A cysteine, set in a loop between a lysine and a proline, marks this binding site on the thiol:disulfide interchange protein DsbD from Pseudomonadota. Helices beside the loop add a mixture of hydrophobic and charged side chains. The binder is an antibody Fv, and both its structures and the effects of its substitutions come from calculation, not experiment.

Target sequence: MTQQTLDVTGLKCPLPILRAKKALAALETGDELTVLATDAGAPDDFAAFCKQTGHALLASETLDGGVFKLVLKHK

Starting Fv: VH: QVQLVQSGAEVKKPGASVKVSCKAFGYTFTDDAIHWVRQAPGQGLEWVGWIIPDIGFTKYAQKFQGRVTMTRDTSISTAYMELSRLRSDDTAVYYCARDVEPDYYSQKLVWGQGTMVTVSS VL: DIQMTQSPSSVSASVGDRVTIACRASQDISNYLNWYQQRPGKAPQLLIYAASNLDSGVPSRFSGSGSGTDFTLTINSLQPEDFATYYCQQLFKSPFTFGGGTKLEIK

Modelled complex:
């Protein structure tokens, strides 16, 4: 099981989703991707992304400094 | 260089549906999002939504939620926008646009030629 | 939704003039703003991205400035091909709304 972090802070929709898609393509079932984002829509976008793709959204947090931390699990 | 070619003009009656196509050329279709934007005659531009073709992930403006469906066929590098329950105020030119990243932190739109959809009784 | 307000809605000018077009966002959008030119019967064409970056191939007489809520497109020394409609668009948050447009007409 692989755990990877993707920093997409400073990027705006749809770029965080596009980058996460590319990162997940390099992972396998059960691997985890942690996404760090600052786009205001990121929590909702990643929830919808996981619902549409079948990846799991394990966590969605707001960290200090307005950074969102989203933990995805590859389907 | 022309990268997006859209289907031809459509005339529809109120209550019908329309499906506009947008075929991509000269780049890897699955790498970039496609936006849809419309423009009523003599009016400004209105964002309808976007799709990520590789995975079919979509986002729509709330105004169109429930009436618009964006799809794609990656085997022919083509995106589609279908708008249902048409009314006269849906008369517009509908554009598709490729979301291109000129650098890591920026994005810009590169537009198709537009498709005129006329809704009249 | 973020409202984008453009002013003026139209302007008449002569070749050689300097024109300034304003765009105001209803909330802070940082520098996530693009400017487009649309000639009659044509699709919009990108001029400026991220508030101030000139797109490749766009003449240097075009410039953009601003951040936050107030943005400006400036055209120095107007040319005949510049008579068109200009739009701003915010790319901060969906729906990615446009300004109402500014029609630049020859005097």
């Amino acid at each position: 099981m692989t755990q990877q972090t993707l920093d997409v802070t400073g990027l705006k929709c749809p770029l965080p989703i596009l980058r996460a898609k590319k990162a997940l393509a390099a992972l396998e079932t059960g691997d985890e991707l942690t996404v760090l984002a600052t786009d205001a829509g990121a929590p909702d976008d990643f929830a919808a992304f996981c619902k549409q793709t079948g990846h799991a959204l394990l966590a969605s947090e707001t960290l200090d400094g307005g950074v969102f931390k989203l933990v995805l699990k590859h389907k | 260089q022309v990268q997006l070619v859209q289907s031809g003009a459509e005339v529809k009656k109120p209550g019908a549906s329309v499906k506009v196509s947008c075929k991509a050329f000269g780049y890897t279709f699955t790498d970039d999002a496609i936006h849809w934007v419309r423009q009523a005659p003599g009016q400004g531009l209105e964002w309808v939504g976007w799709i990520i073709p590789d995975i079919g992930f979509t986002k729509y403006a709330q105004k169109f939620q429930g009436r618009v469906t964006m799809t794609r066929d990656t085997s022919i590098s083509t995106a589609y926008m279908e708008l249902s329950r048409l009314r006269s105020d849906d008369t517009a030119v509908y554009y598709c646009a490729r979301d291109v990243e000129p650098d890591y932190y920026s994005q810009k739109l590169v537009w198709g030629q537009g498709t005129m959809v006329t809704v009249s009784s | 939704d973020i409202q984008m307000t453009q002013s003026p809605s139209s302007v008449s000018a002569s070749v050689g003039d300097r024109v300034t077009i304003a765009c105001r966002a209803s909330q802070d959008i940082s520098n996530y703003l693009n400017w487009y030119q649309q000639r009659p019967g044509k699709a919009p064409q990108l001029l400026i991205y991220a508030a101030s970056n000139l797109d490749s191939g766009v003449p240097s007489r075009f410039s953009g400035s601003g951040s936050g809520t107030d943005f400006t497109l400036t055209i120095n020394s107007l040319q005949p091909e510049d008579f068109a409609t200009y739009y701003c668009q915010q790319l901060f948050k969906s729906p990615f709304t446009f300004g109402g447009g500014t029609k630049l007409e020859i005097k």

Numbering runs sequentially along each chain and follows no antibody scheme. Binder residues carry the prefix VH or VL, and all others belong to the target. In the starting model, CDR-H3 and the light chain meet the loop around C13, while CDR-H2 lies against the helices.

Trial 1 makes the substitution VH D99L in CDR-H3, for a large predicted gain over the starting design. The aspartate only grazes target P14, whereas the leucine rests against it. VH Q107 also gains a hydrogen bond to the K12 backbone, though VH A33 loses touch with P14. A nonpolar side chain probably suits the proline ring better than a carboxylate, which is costly to remove from water. This design becomes the current lead.

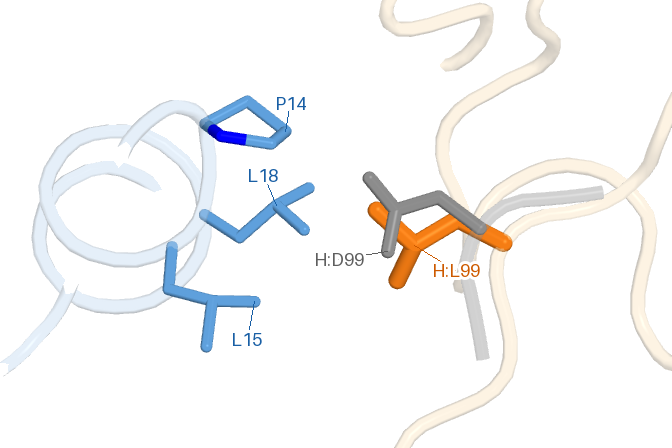
VH D99L near target P14, L15 and L18, with the old side chain in gray, the new one in orange and target residues in blue. These views use one predicted model apiece and draw its polar contacts as dashes; the text follows the consensus of the predictions, so the two can differ.

In trial 2, VH E101F, also in CDR-H3, ranks far worse than the current lead. The glutamate lies against target L15 and forms a salt bridge with R19, but the phenylalanine finds no steady partner. VH Q107 also loses its hydrogen bonds to the backbone of K12 and C13, which suggests that the disturbance spreads along CDR-H3. The glutamate stays.

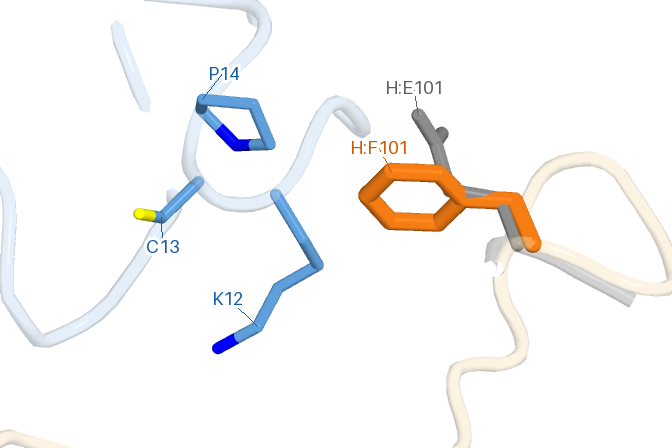
VH E101F with target K12, C13 and P14, the old binder laid onto the new pose.

Trial 3 places VH E101Q at the same position and is predicted to be harmless, ranking about level. Glutamine keeps the contact with L15 and meets R19 through a hydrogen bond instead of a salt bridge. A polar group of similar reach appears sufficient, even without a charge. The current lead is unchanged.

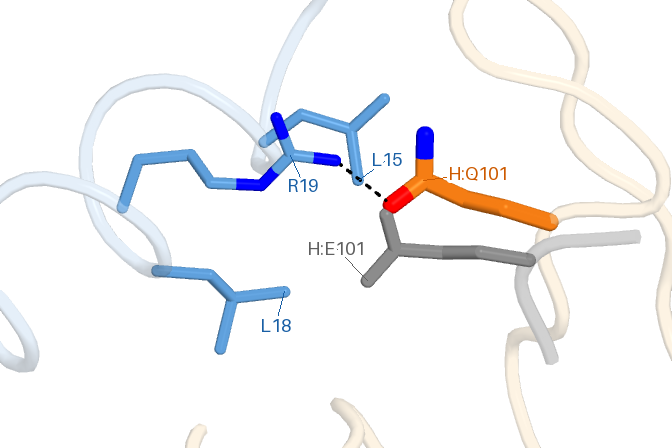
VH E101Q beside target L15, L18 and R19.

With VH Y105I in CDR-H3, trial 4 gives a large predicted loss. The tyrosine covers target G10 and L11, while the shorter, branched isoleucine makes no lasting contact. Some new contacts form elsewhere, but the salt bridge from VH E101 to R19 and the hydrogen bond from VH Q107 to K12 disappear. The ring may help seat CDR-H3 against the target loop, and it is retained.

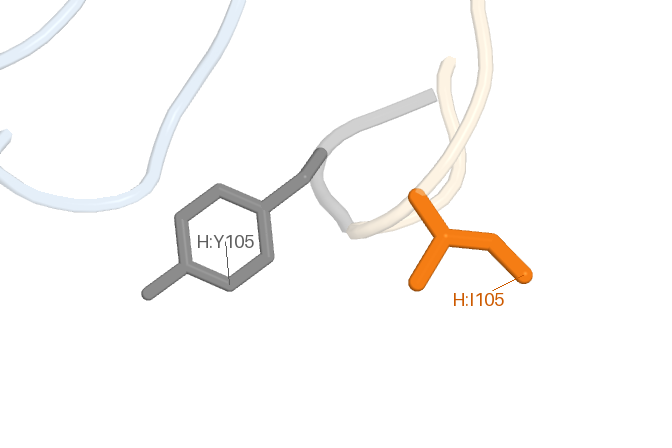
VH Y105I, with the old binder laid onto the new pose and no target residue near enough to draw.

Trial 5, VH F57W in CDR-H2, is disfavored by the calculation. Phenylalanine touches target I17, D45, A48, F49 and Q52, and tryptophan gives up F49 and Q52. The larger ring seems to fit this helical surface less well, and the substitution is dropped.

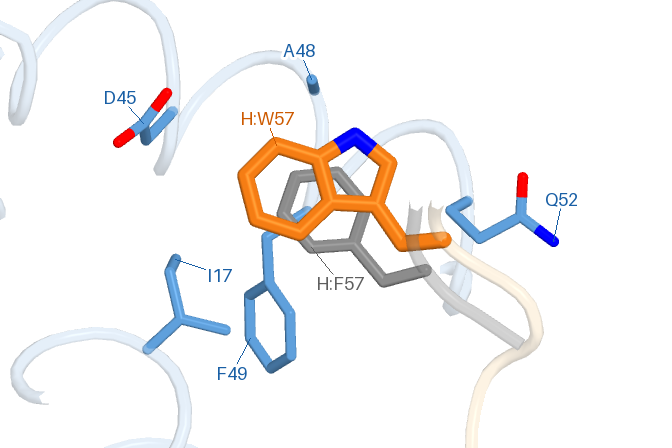
VH F57W among target I17, D45, A48, F49 and Q52.

Trial 6 introduces VL Y32W in CDR-L1, and the variant is expected to be a much weaker binder. Both rings lie against target K12, but only the tyrosine forms a hydrogen bond to the G10 backbone. On this comparison alone, either the missing bond or the added bulk could be responsible. The current lead keeps its tyrosine.

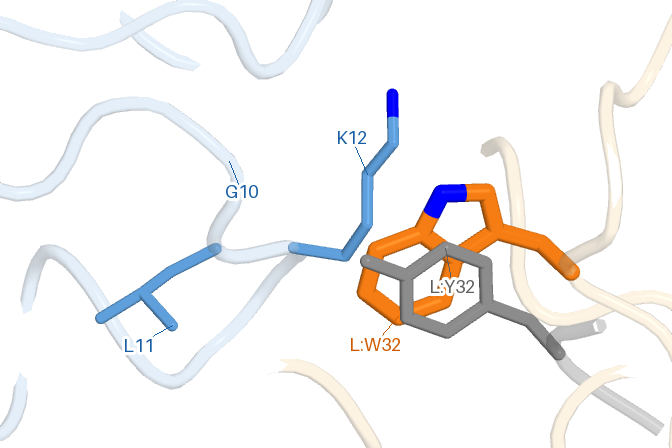
VL Y32W next to target G10, L11 and K12.

In trial 7, VL L91Y in CDR-L3 is predicted to be helpful. Leucine scarcely reaches target K12, whereas tyrosine settles against it. Lysine has a long hydrocarbon stem beneath its charge, and an aromatic face is a plausible partner for it. The substitution joins VH D99L in the current lead.

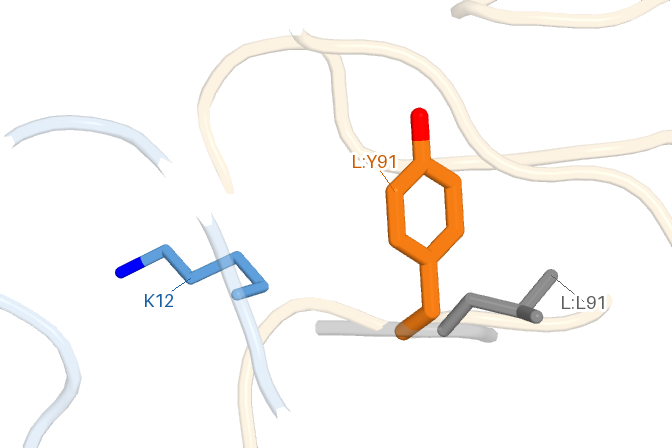
VL L91Y beside target K12.

VL S94L, further along CDR-L3, ranks worse in trial 8. The serine has no steady contact, and the leucine reaches target C13, but VL F96 loses its own contact with that cysteine. The new side chain may simply displace a better placed neighbor. It is not carried forward.

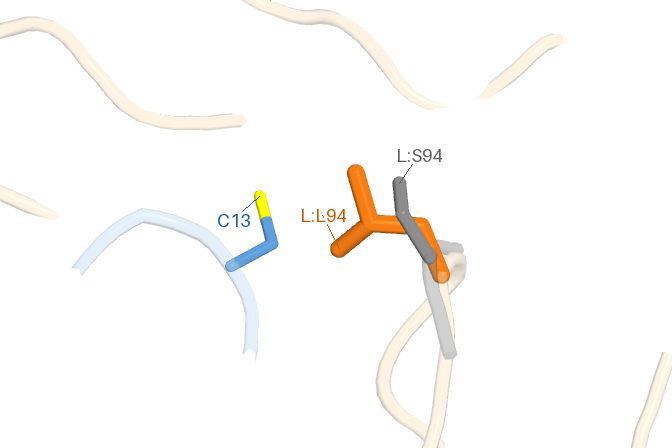
VL S94L beside target C13.

Trial 9 tests VH K59Q in CDR-H2, which is predicted to be very harmful. The salt bridge to target D45 becomes a hydrogen bond. Across the interface, VH E101 loses L15 and R19 and VH Y105 loses G10, although VL F92 gains contacts with K12 and A40. The charge pair may therefore help hold the whole Fv in position. The lysine remains.

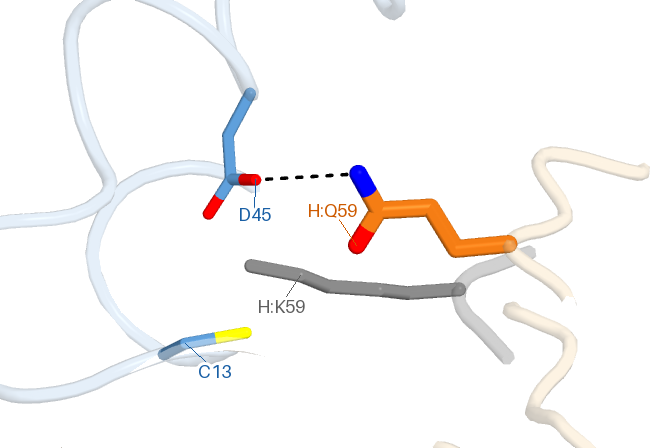
VH K59Q with target C13 and D45.

Trial 10 reverses a charge in CDR-H2 with VH D54K, and the result is a predicted loss. Both side chains touch target K21, but the aspartate forms a salt bridge where the lysine brings positive charges together. Trading attraction for repulsion is the likely cause, and the aspartate is kept.

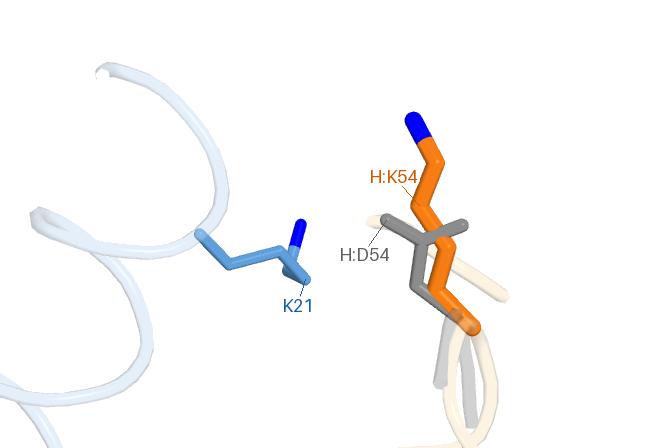
VH D54K next to target K21.

In trial 11, VH F57L is favored by the calculation. Leucine preserves the contacts with target A48, F49 and Q52 while giving up I17, and nearby VH I55 gains a contact with T53. Taken with the tryptophan result, this suggests that a compact hydrophobic group suits the position, and that fit against F49 and Q52 matters more than reaching I17. The current lead now carries VH D99L, VH F57L and VL L91Y.

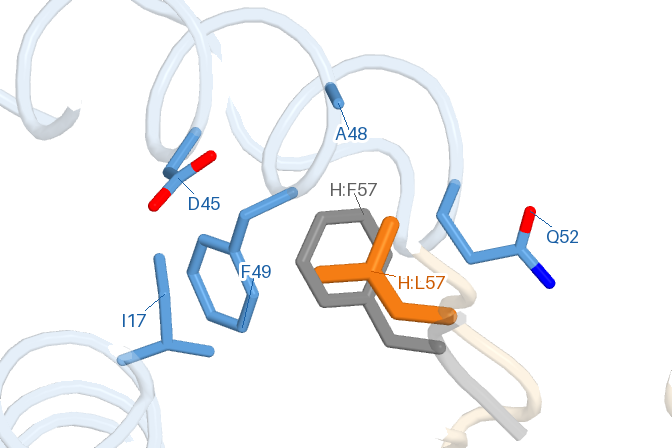
VH F57L among target I17, D45, A48, F49 and Q52.

Trial 12 repeats VH E101F in this new background, where it ranks worse. This time the ring does reach the target, lying against L18 and R19, but the glutamate's salt bridge and its contact with L15 are gone. Nonpolar contact apparently cannot replace a polar partner for the arginine. The substitution is set aside.

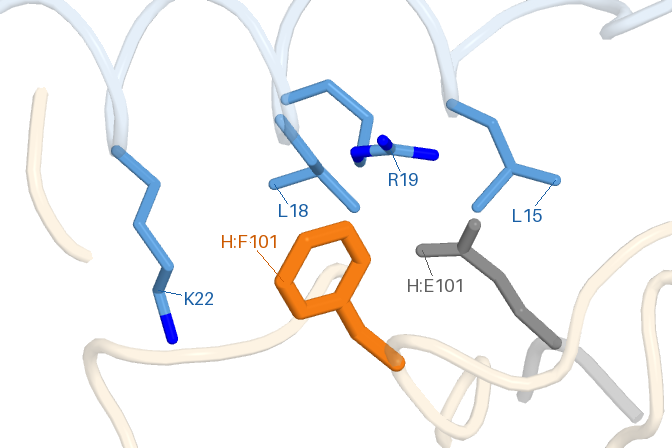
VH E101F with target L15, L18, R19 and K22, the old binder laid onto the new pose.

Trial 13 revisits VH E101Q and shows no clear predicted change. Glutamine again touches L15 and exchanges the salt bridge with R19 for a hydrogen bond. Agreement in both backgrounds supports the inference that shape and polarity count for more here than charge. The current lead keeps glutamate.

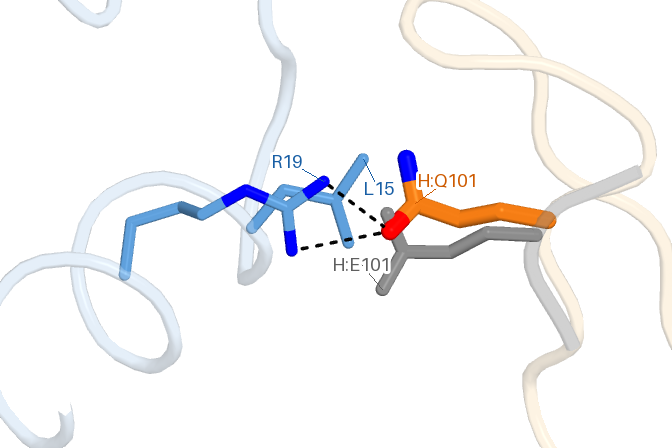
VH E101Q beside target L15 and R19.

In trial 14, VH L99D restores the starting residue and is strongly disfavored by the calculation. Leucine now lies against both P14 and L15 of the target, while aspartate only brushes P14. Among other shifts, VH P102 picks up L15 as VH E101 loses it. The reversal mirrors trial 1 and again points to a need for hydrophobic cover here, so leucine stays.

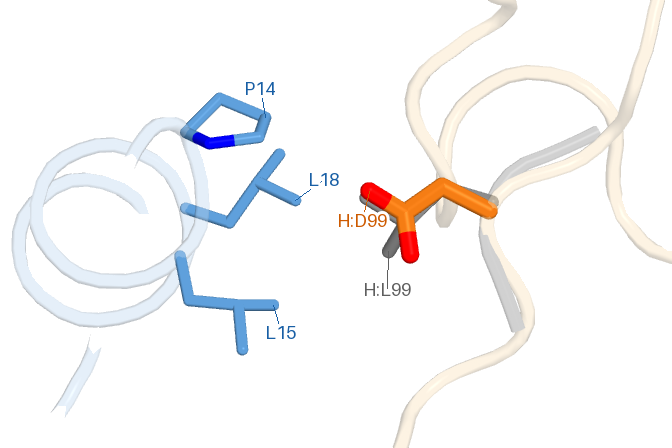
VH L99D near target P14, L15 and L18.

Trial 15, VL F92Y in CDR-L3, ranks about the same as the current lead. Either ring rests on target K12, and the added hydroxyl makes no new bond to the target, which probably explains the indifference. Phenylalanine is retained.

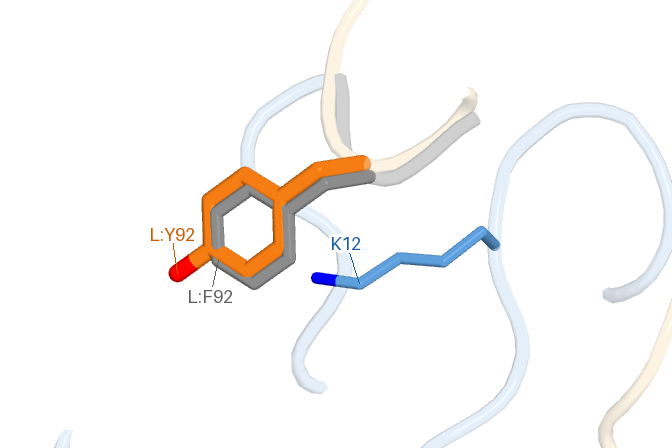
VL F92Y beside target K12.

For trial 16, the calculation finds VH W50I in CDR-H2 roughly neutral. Tryptophan spans target C13 and P14, while isoleucine touches only P14. A smaller hydrophobic group seems adequate, perhaps because it still covers the proline. The substitution is not adopted.

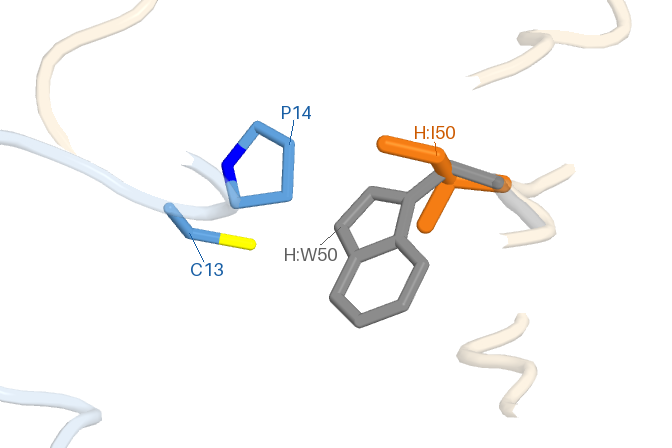
VH W50I next to target C13 and P14.

Trial 17 makes VL Y32A, which is predicted to be harmless. Alanine gives up both the hydrogen bond to the G10 backbone and the contact with K12, although VL Y91 lies against K12 in this model and may compensate. Since the bond can go without a clear penalty, the tryptophan of trial 6 more likely suffers from its bulk. The current lead is unchanged.

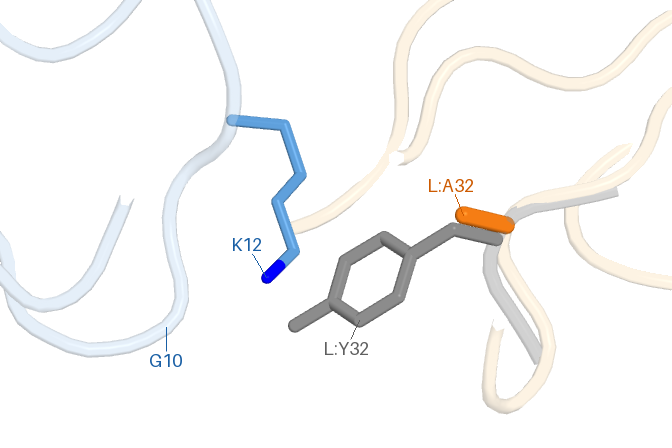
VL Y32A with target G10 and K12.

In trial 18, VH Y104G in CDR-H3 brings neither a clear predicted gain nor a loss. The tyrosine's hydrogen bond to the D7 backbone and its contact with L11 vanish, and the glycine backbone bonds to R19 instead. That bond, with new contacts from VL Y32 to G10 and VL Y91 to K12, may offset the missing ring. The tyrosine stays in place.

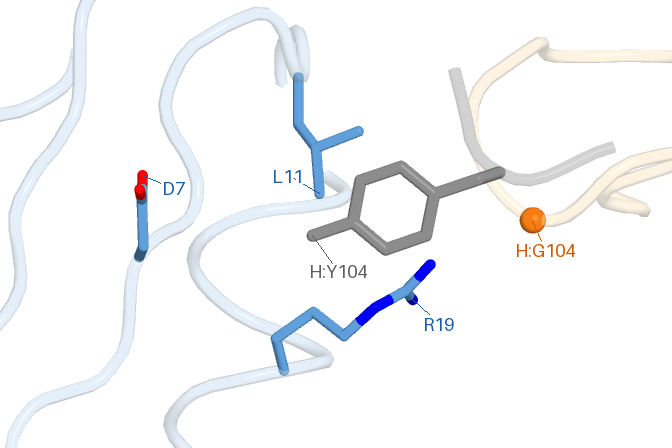
VH Y104G with target D7, L11 and R19.

The best design overall is that of trial 11, which combines VH D99L, VH F57L and VL L91Y. It ranks far better than the start, and its interface is predicted with confidence.

Final Fv: VH: QVQLVQSGAEVKKPGASVKVSCKAFGYTFTDDAIHWVRQAPGQGLEWVGWIIPDIGLTKYAQKFQGRVTMTRDTSISTAYMELSRLRSDDTAVYYCARLVEPDYYSQKLVWGQGTMVTVSS VL: DIQMTQSPSSVSASVGDRVTIACRASQDISNYLNWYQQRPGKAPQLLIYAASNLDSGVPSRFSGSGSGTDFTLTINSLQPEDFATYYCQQYFKSPFTFGGGTKLEIK

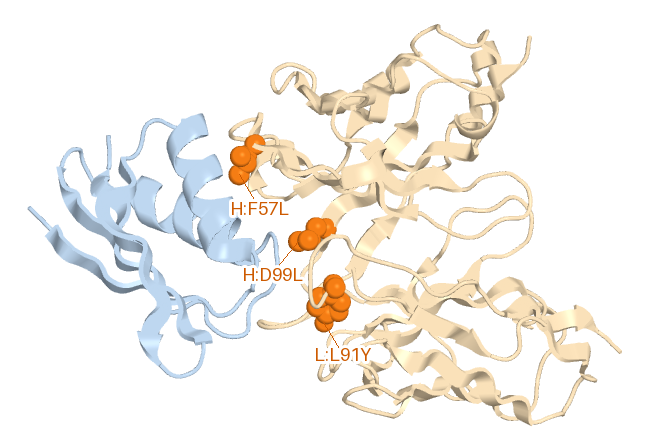
The whole final complex, with the target in pale blue, the binder in pale orange and the side chains that differ from the start as orange spheres.

Against this target, the predictions favor hydrophobic cover of the cysteine loop and its neighbors: leucine at VH 99 over P14 and L15, and tyrosine at VH 105 over G10 and L11. Tyrosine is also preferred to leucine at VL 91, although its contact with K12 comes and goes between models. On the helix bearing A48, F49 and Q52, leucine at VH 57 ranks above either aromatic ring tried.

Around this core, the calculation favors a complementary partner for the helical charges: lysine at VH 59 for D45, aspartate at VH 54 for K21, and glutamate or glutamine at VH 101 for R19. VH 50, VH 104 and VL 32 each tolerate a smaller residue when changed singly, and VL 92 accepts phenylalanine or tyrosine. The predictions argue against a carboxylate beside P14, a positive charge beside K21, glutamine at VH 59, phenylalanine at VH 101, isoleucine at VH 105, and added bulk at VH 57, VL 32 or VL 94.